# Shaping a nanobody against a Deinococcus response regulator

A valine sits on one of this target's helices, a small hydrophobic side chain with an aspartate, a glutamine and a lysine nearby. The target is a response regulator transcription factor from Deinococcus, possibly just one domain of it, and the binder is a nanobody.

Target sequence: MDGIQTAAEVKRGWPGSGIRVPHATSPLTPRETEVLRLIADGQGNREIAEQLGMSVSTVKLHVQDILVKLRAADRTQAAVQALRRGLL

Starting nanobody: QVKLEESGGGSVQAGGSLRLSCAASGHISSTYFMGWFRQVPGKEREGVARITRSGSLAWYADSVRDRFTISQDNAKNTVYLQMNSLKLEDTAIYYCTLGKYLGAANEADVDVWGQGTQVTVSS

The two are predicted to dock like this:
Amino acid sequence: MDGIQTAAEVKRGWPGSGIRVPHATSPLTPRETEVLRLIADGQGNREIAEQLGMSVSTVKLHVQDILVKLRAADRTQAAVQALRRGLL
Amino acid sequence: QVKLEESGGGSVQAGGSLRLSCAASGHISSTYFMGWFRQVPGKEREGVARITRSGSLAWYADSVRDRFTISQDNAKNTVYLQMNSLKLEDTAIYYCTLGKYLGAANEADVDVWGQGTQVTVSS
Repeated sequence: MDGIQTAAEVKRGWPGSGIRVPHATSPLTPRETEVLRLIADGQGNREIAEQLGMSVSTVKLHVQDILVKLRAADRTQAAVQALRRGLL
Repeated sequence: QVKLEESGGGSVQAGGSLRLSCAASGHISSTYFMGWFRQVPGKEREGVARITRSGSLAWYADSVRDRFTISQDNAKNTVYLQMNSLKLEDTAIYYCTLGKYLGAANEADVDVWGQGTQVTVSS
């Protein structure tokens, strides 16, 4: 399943529209921060699961929440934002 | 190949409540958000609500905000729509959906549609 969006699709709204948690000010939980750091280190979901002692399914849920909170399209963009914004 | 099956539709008087359910078959990629669209007679399909797989974040259309609540049971690949304080204008076919965009989603962003379930609100 690809998540590619066109410029027209971007104009229809961003995932944060209607969400109670504000854009860019939604704090990552401590667990999400740990996951994001490992993403930025280049680790995959299985490796993150093993290192943090959680299931791969749980890692995937954290990744989705991180992407929503950061308004990132994918793991790569989340990692770039984490480094540029000093979130780690 | 994922199939979505809605249930819980029906007729109710204005001010009443209904709860819709949607079960998905098989594995749903974590890149998807489950949610609901509706088609009001004479109008185009519009997004109603979507939720993250963890259930921690949700999006609602302004017209249903504070009256509808979306929830999920990720272990069962199931989402629910609790519809309270129903109005005549909520009469529509409600579709369960999978899409890759949480917020204000256009129907063009929906990859999988359910068959739809009718909700009829009468005065």

Residues are numbered sequentially along each chain, not by an antibody scheme. All structures and outcomes here are computed predictions, not measurements. Each step mutates the nanobody baseline, the best design so far.

## The three CDR loops

Is predicted binding diminished by Tyr32Trp in CDR1 and Ser54Pro in CDR2? The starting design has no reliable pose, so neither old residue has known contacts. Yes, it is diminished. The variant is equally hard to place, leaving the cause unclear.

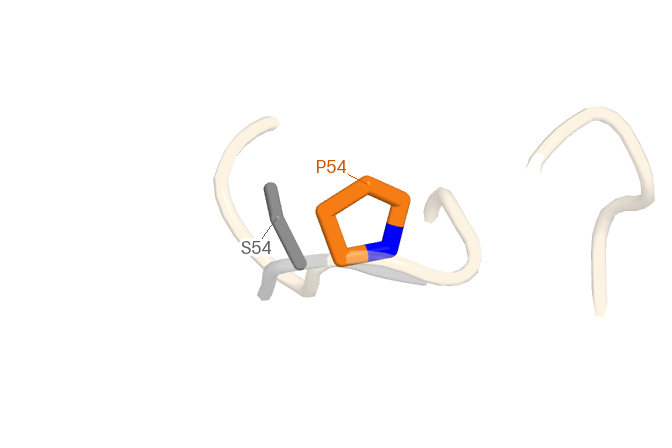
Ser54Pro, with no target residue near enough to draw; close-ups show old side chains in gray, new ones in orange and target residues in blue. Here and below, any dashes link polar atoms that lie close in one sampled model; some don't hold up in repeat predictions, and the text doesn't count them.

What happens with Ser56Leu and Ala58Ser, at two CDR2 positions without established partners? Predicted binding decreases. Again, no dependable pose explains it.

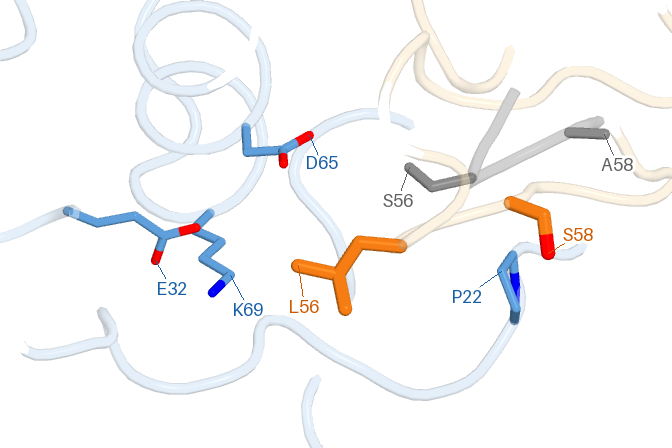
Ala58Ser and Ser56Leu, with target Pro22, Asp65 and Lys69.

Do Arg53Thr in CDR2 and Gly103Tyr in CDR3, where the old contacts are also unknown, make a stronger binder? No, it is predicted to be weaker, and its placement remains uncertain.

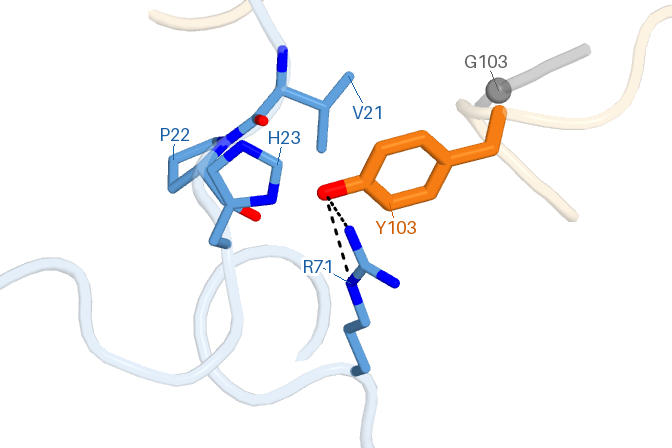
Gly103Tyr, with target Val21, Pro22, His23 and Arg71.

If we combine Ser30Thr in CDR1 with Arg53Thr and Gly103Tyr, still without contacts to go on, do we lose affinity? Yes, computed affinity falls, and no clear pose emerges.

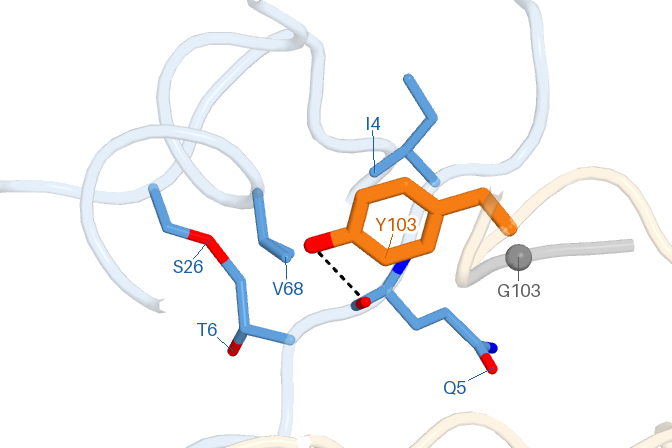
Gly103Tyr, with target Gln5, Thr6 and Val68.

Is binding diminished by Ala58Ser, Leu102Phe and Gly103Tyr, none of whose old residues has a defined partner? No, modelled binding is enhanced, and this becomes the baseline. A pose now appears. Phe102 and Tyr103 both lie against the target's Val68, and Tyr103 also hydrogen-bonds to that valine's backbone and meets target Arg71. Ser58 only grazes target residues 21 to 23. The rings plausibly help by covering the hydrophobic valine, although tyrosine was not enough alongside Arg53Thr.

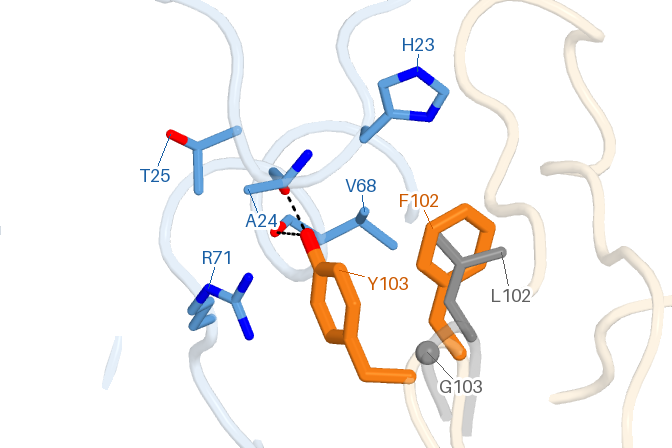
Gly103Tyr and Leu102Phe, with target His23, Val68 and Arg71.

## CDR2 and CDR3 around the target's Asp65 and Val68

What happens with Thr52Met and Phe102Arg? Both old residues touch target Val68, and Thr52 hydrogen-bonds to target Asp65. Predicted binding decreases sharply, and the pose becomes unreliable. Methionine lacks threonine's hydroxyl and arginine brings charge to a hydrophobic contact, so either could be responsible.

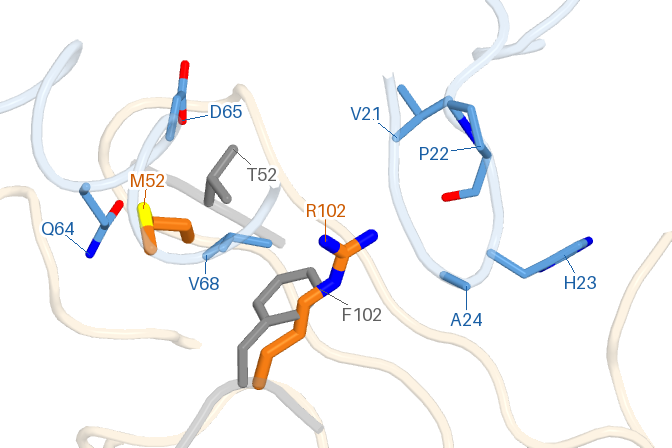
Phe102Arg and Thr52Met, with target Gln64, Asp65 and Val68.

Is the Leu57Ile, Phe102Trp variant a stronger binder? Leu57 rests on target Val68 and Lys69, and Phe102 on Val68. Yes, it is predicted to be stronger, and both mutations join the baseline. In a shifted pose, Ile57 also reaches target Asp65, while Trp102 stays on Val68 and gains a backbone hydrogen bond to target Glu9. Binder Thr52 leaves the valine. The changed shapes may fit better, but their contributions cannot be separated.

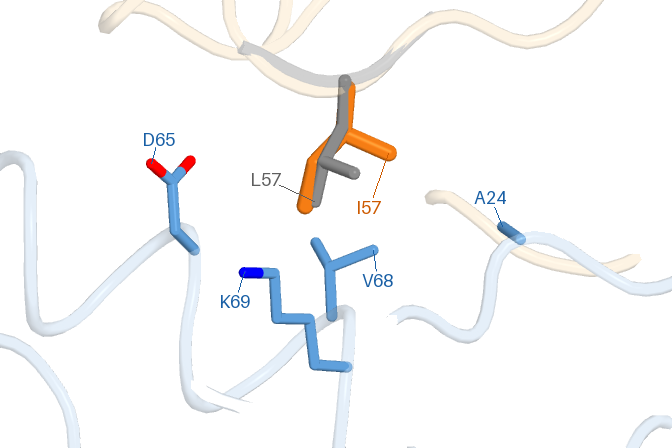
Leu57Ile, with target Asp65, Val68 and Lys69.

If we make Ser56Arg and Tyr103Glu, do we lose affinity? Ser56 hydrogen-bonds to target Asp65. Tyr103 touches target Gln5, Val68 and Arg71, with backbone-mediated hydrogen bonds to Glu9 and Val68. Yes, computed affinity falls. Arg56 forms a salt bridge with Asp65, and Glu103 another with Arg71, but position 103 loses its other partners. As the pose moves, binder Thr52 regains Val68 and Ser30 leaves target Lys60. Surface salt bridges compete with water and probably repay too little.

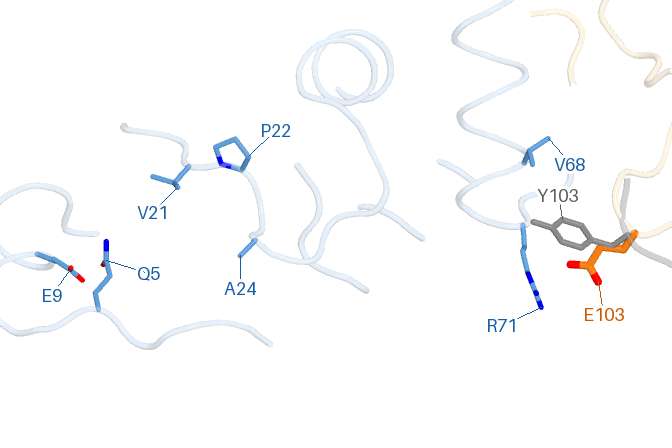
Tyr103Glu, with target Glu9, Val68 and Arg71.

Is binding diminished by Ser54Asp and Ile57Val? Ser54 hydrogen-bonds to target Asp65, and Ile57 spans Asp65, Val68 and Lys69. Yes, modelled binding is greatly diminished, with no trustworthy pose. The new aspartate probably repels Asp65, and valine offers less surface than isoleucine.

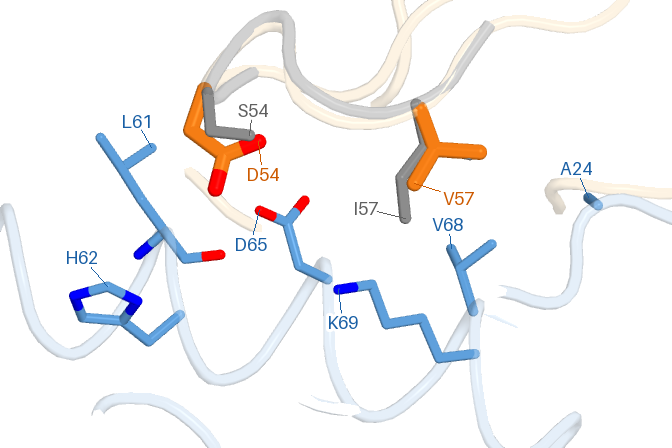
Ile57Val and Ser54Asp, with target Asp65, Val68 and Lys69.

What happens with Ile57Leu and Trp102Ile? Ile57 holds those same three contacts, while Trp102 covers target Val68 and bonds through its backbone to Glu9. Predicted binding drops steeply, and the pose is lost. Leu57 worked in an earlier baseline, so the missing ring at 102 is the likelier cause.

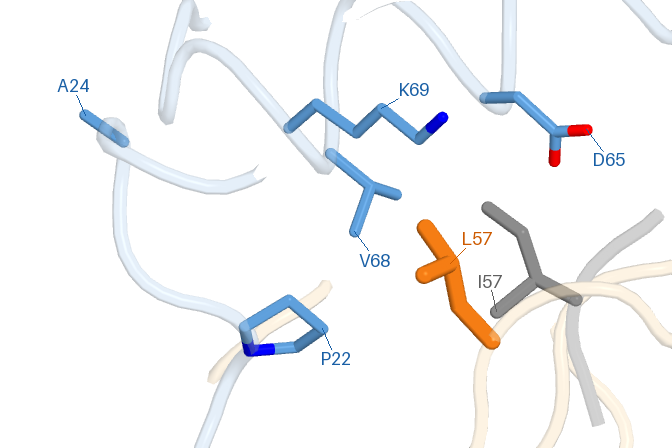
Ile57Leu, with target Asp65, Val68 and Lys69.

## The binder's Phe33 and Tyr103

Do Phe33Asn and Tyr103Met make a stronger binder? Phe33, in CDR1, lies against target Gln64 and Val68, and Tyr103 links Gln5, Glu9, Val68 and Arg71. No, it is predicted to be far weaker and cannot be placed reliably. Removing two rings probably uncovers the valine.

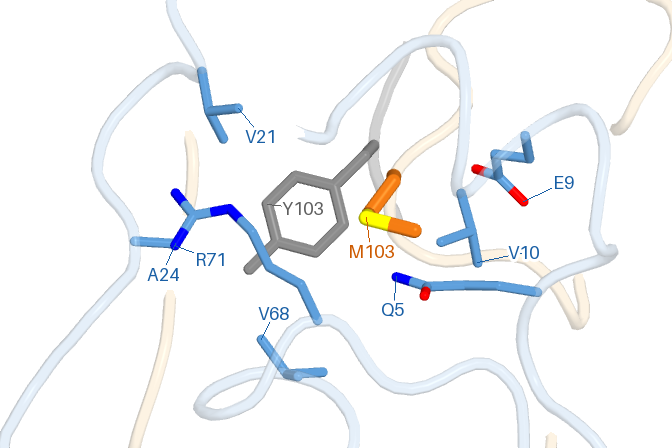
Tyr103Met, with target Gln5, Val68 and Arg71.

If Phe33Val and Tyr103Asn replace those same rings on Val68, do we lose affinity? Yes, computed affinity falls heavily, again without a clear pose. Keeping position 33 hydrophobic is not enough in this pairing, perhaps because both replacements are short.

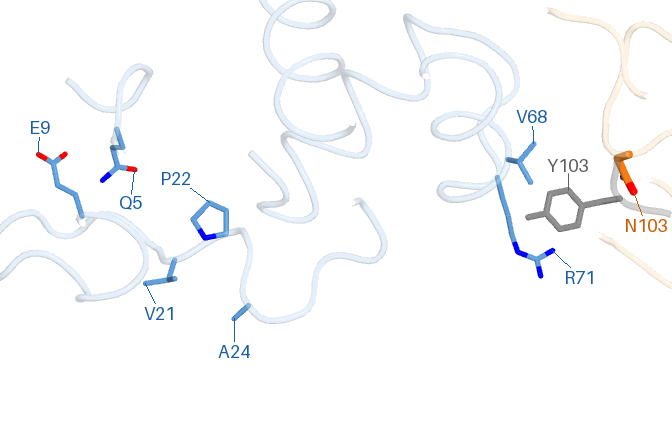
Tyr103Asn, with target Glu9, Val68 and Arg71.

Is binding diminished when Phe33Glu and Tyr103Thr take over those Val68 contacts? Yes, modelled binding is much diminished, and no pose holds. Glutamate probably suits the hydrophobic contact poorly, and threonine lacks tyrosine's reach. These paired changes cannot say which ring matters more.

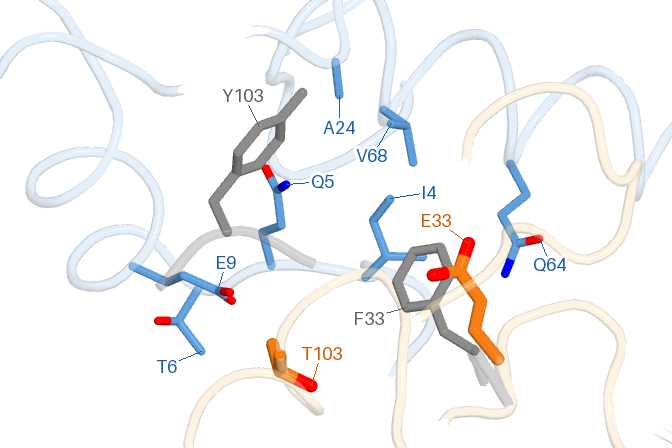
Tyr103Thr and Phe33Glu, with target Thr6, Gln64 and Val68.

## The rim and centre of the interface

What happens with Ser30Thr and, in CDR3, Ala104Asn? Ser30 touches target Lys60 and hydrogen-bonds through its backbone to Gln64, while Ala104 meets target Arg12. Predicted binding increases, and both mutations enter the baseline. Thr30 keeps serine's contacts, and Asn104 only brushes target Thr6. The pose adjusts, with Tyr103 now meeting Thr6 and the bonds to Glu9 gone. These contacts do not explain the gain.

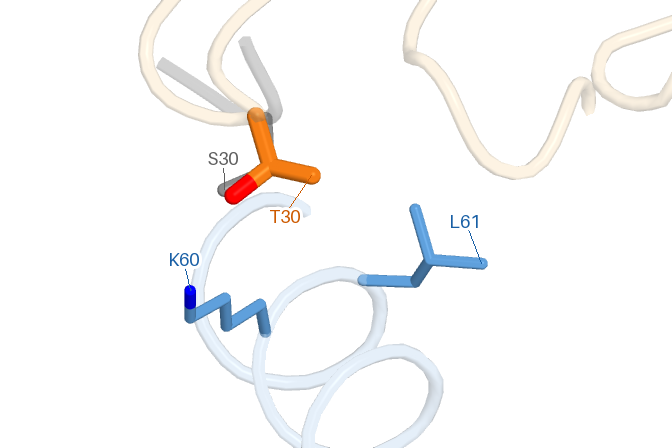
Ser30Thr, with target Lys60 and Leu61.

Do Thr30Ser, Trp102Leu and Tyr103Gly make a stronger binder? Thr30 meets target Lys60 and Gln64, Trp102 covers Val68, and Tyr103 touches Thr6, Val68 and Arg71. No, it is predicted to be much weaker. Ser30 keeps only the Gln64 bond, Leu102 touches Val68 and makes a backbone bond to Glu9, and Gly103 merely skims Glu9. In the altered pose, binder Trp59 gains target Ile19 and Tyr101 gains Glu9 and Arg12, but Thr52 loses its bond to Asp65. The scattered new contacts apparently cannot replace those lost.

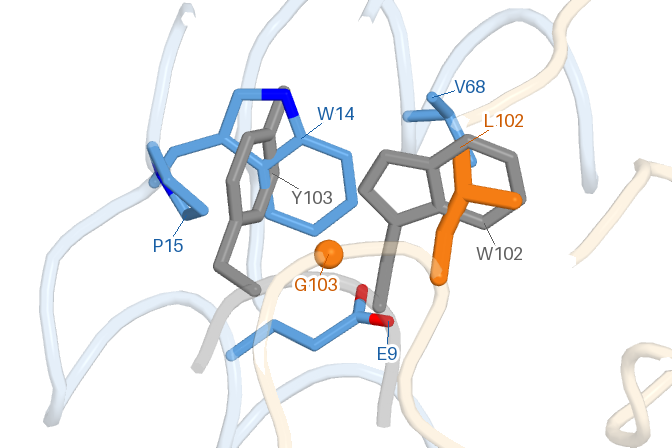
Tyr103Gly and Trp102Leu, with target Glu9, Trp14 and Val68.

If we make Phe33Val and Asn106Gln, do we lose affinity? Phe33 rests on target Gln64 and Val68, whereas Asn106 in CDR3 has no lasting partner. Yes, computed affinity falls a long way. The binder shifts, leaving Val33 just grazing Gln64 and Gln106 just grazing target Gly13 and Trp14, though Thr52 returns to Val68. Since Asn106 had little to lose, the missing phenylalanine is the likelier cause.

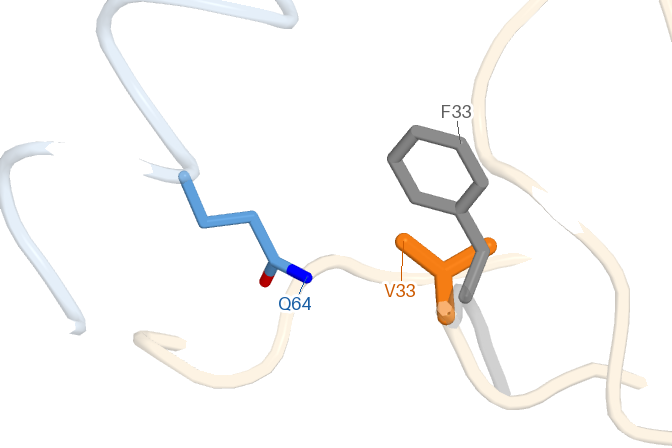
Phe33Val, with target Gln64.

Is binding diminished by Phe33Ser and Ser56Lys? Phe33 touches target Gln64 and Val68, and Ser56 hydrogen-bonds to Asp65. Yes, modelled binding is severely diminished, and the pose becomes uncertain. An earlier variant with a positive charge at 56 kept a pose, so suspicion again falls mainly on position 33.

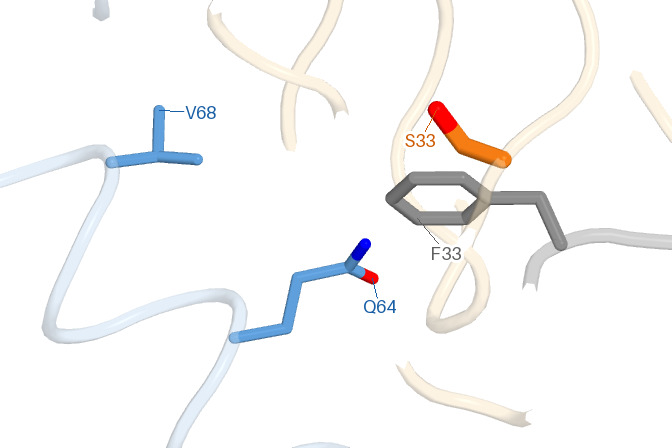
Phe33Ser, with target Gln64 and Val68.

What happens with Trp102Leu and Tyr103Ala? Both rings cover target Val68, and Tyr103 also bonds to its backbone and reaches Thr6 and Arg71. Predicted binding decreases greatly. The pose shifts, Leu102 scarcely reaches Val68, and Ala103 has no steady partner. The smaller side chains probably leave the valine poorly enclosed.

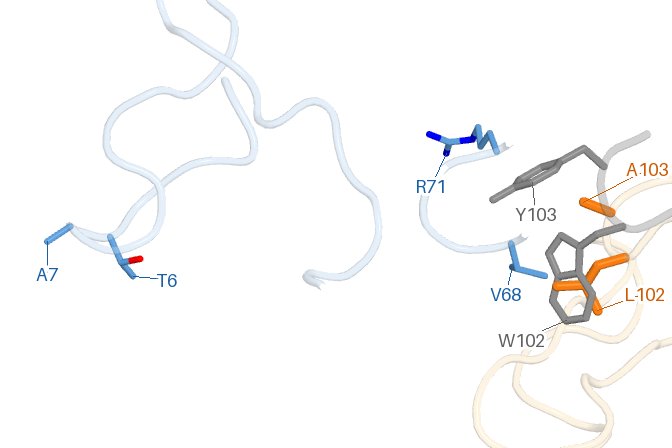
Tyr103Ala and Trp102Leu, with target Thr6, Val68 and Arg71.

## The whole interface

The best design carries Ser30Thr, Leu57Ile, Ala58Ser, Leu102Trp, Gly103Tyr and Ala104Asn. It is predicted to bind far better than the start, with moderate confidence in its interface.

Final nanobody: QVKLEESGGGSVQAGGSLRLSCAASGHISTTYFMGWFRQVPGKEREGVARITRSGSISWYADSVRDRFTISQDNAKNTVYLQMNSLKLEDTAIYYCTLGKYWYNANEADVDVWGQGTQVTVSS

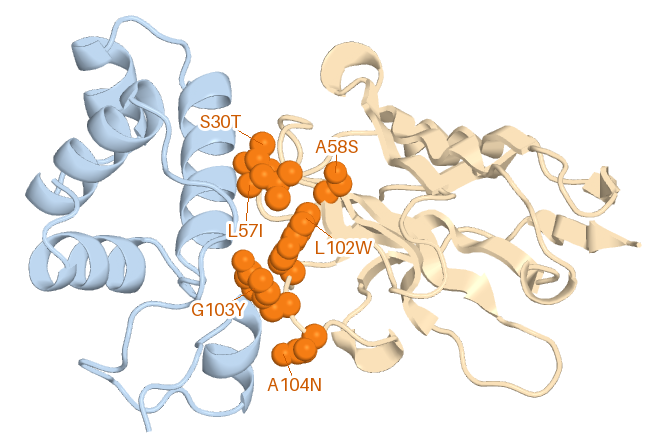
The final complex, with the target pale blue, the binder pale orange and side chains that differ from the start as orange spheres.

What does this target want from a binder? The predictions favor enclosing its Val68 with aromatic rings at binder positions 33, 102 and 103, plus a branched hydrophobic side chain at 57. Tyrosine suits 103, where it also bonds to the valine's backbone and reaches target Arg71.

Beside that cluster, they favor small hydroxyl side chains at binder 52, 54 and 56, all hydrogen-bonding to target Asp65. Backbone bonds from binder 30, 32 and 53 hold target Gln64, while Tyr101 rests on target Ala7 and Ala8.

Every step combines mutations, so single-position preferences remain inferences. Still, the predictions argue against shrinking the rings, putting an acid beside Asp65, or trading these close contacts for salt bridges.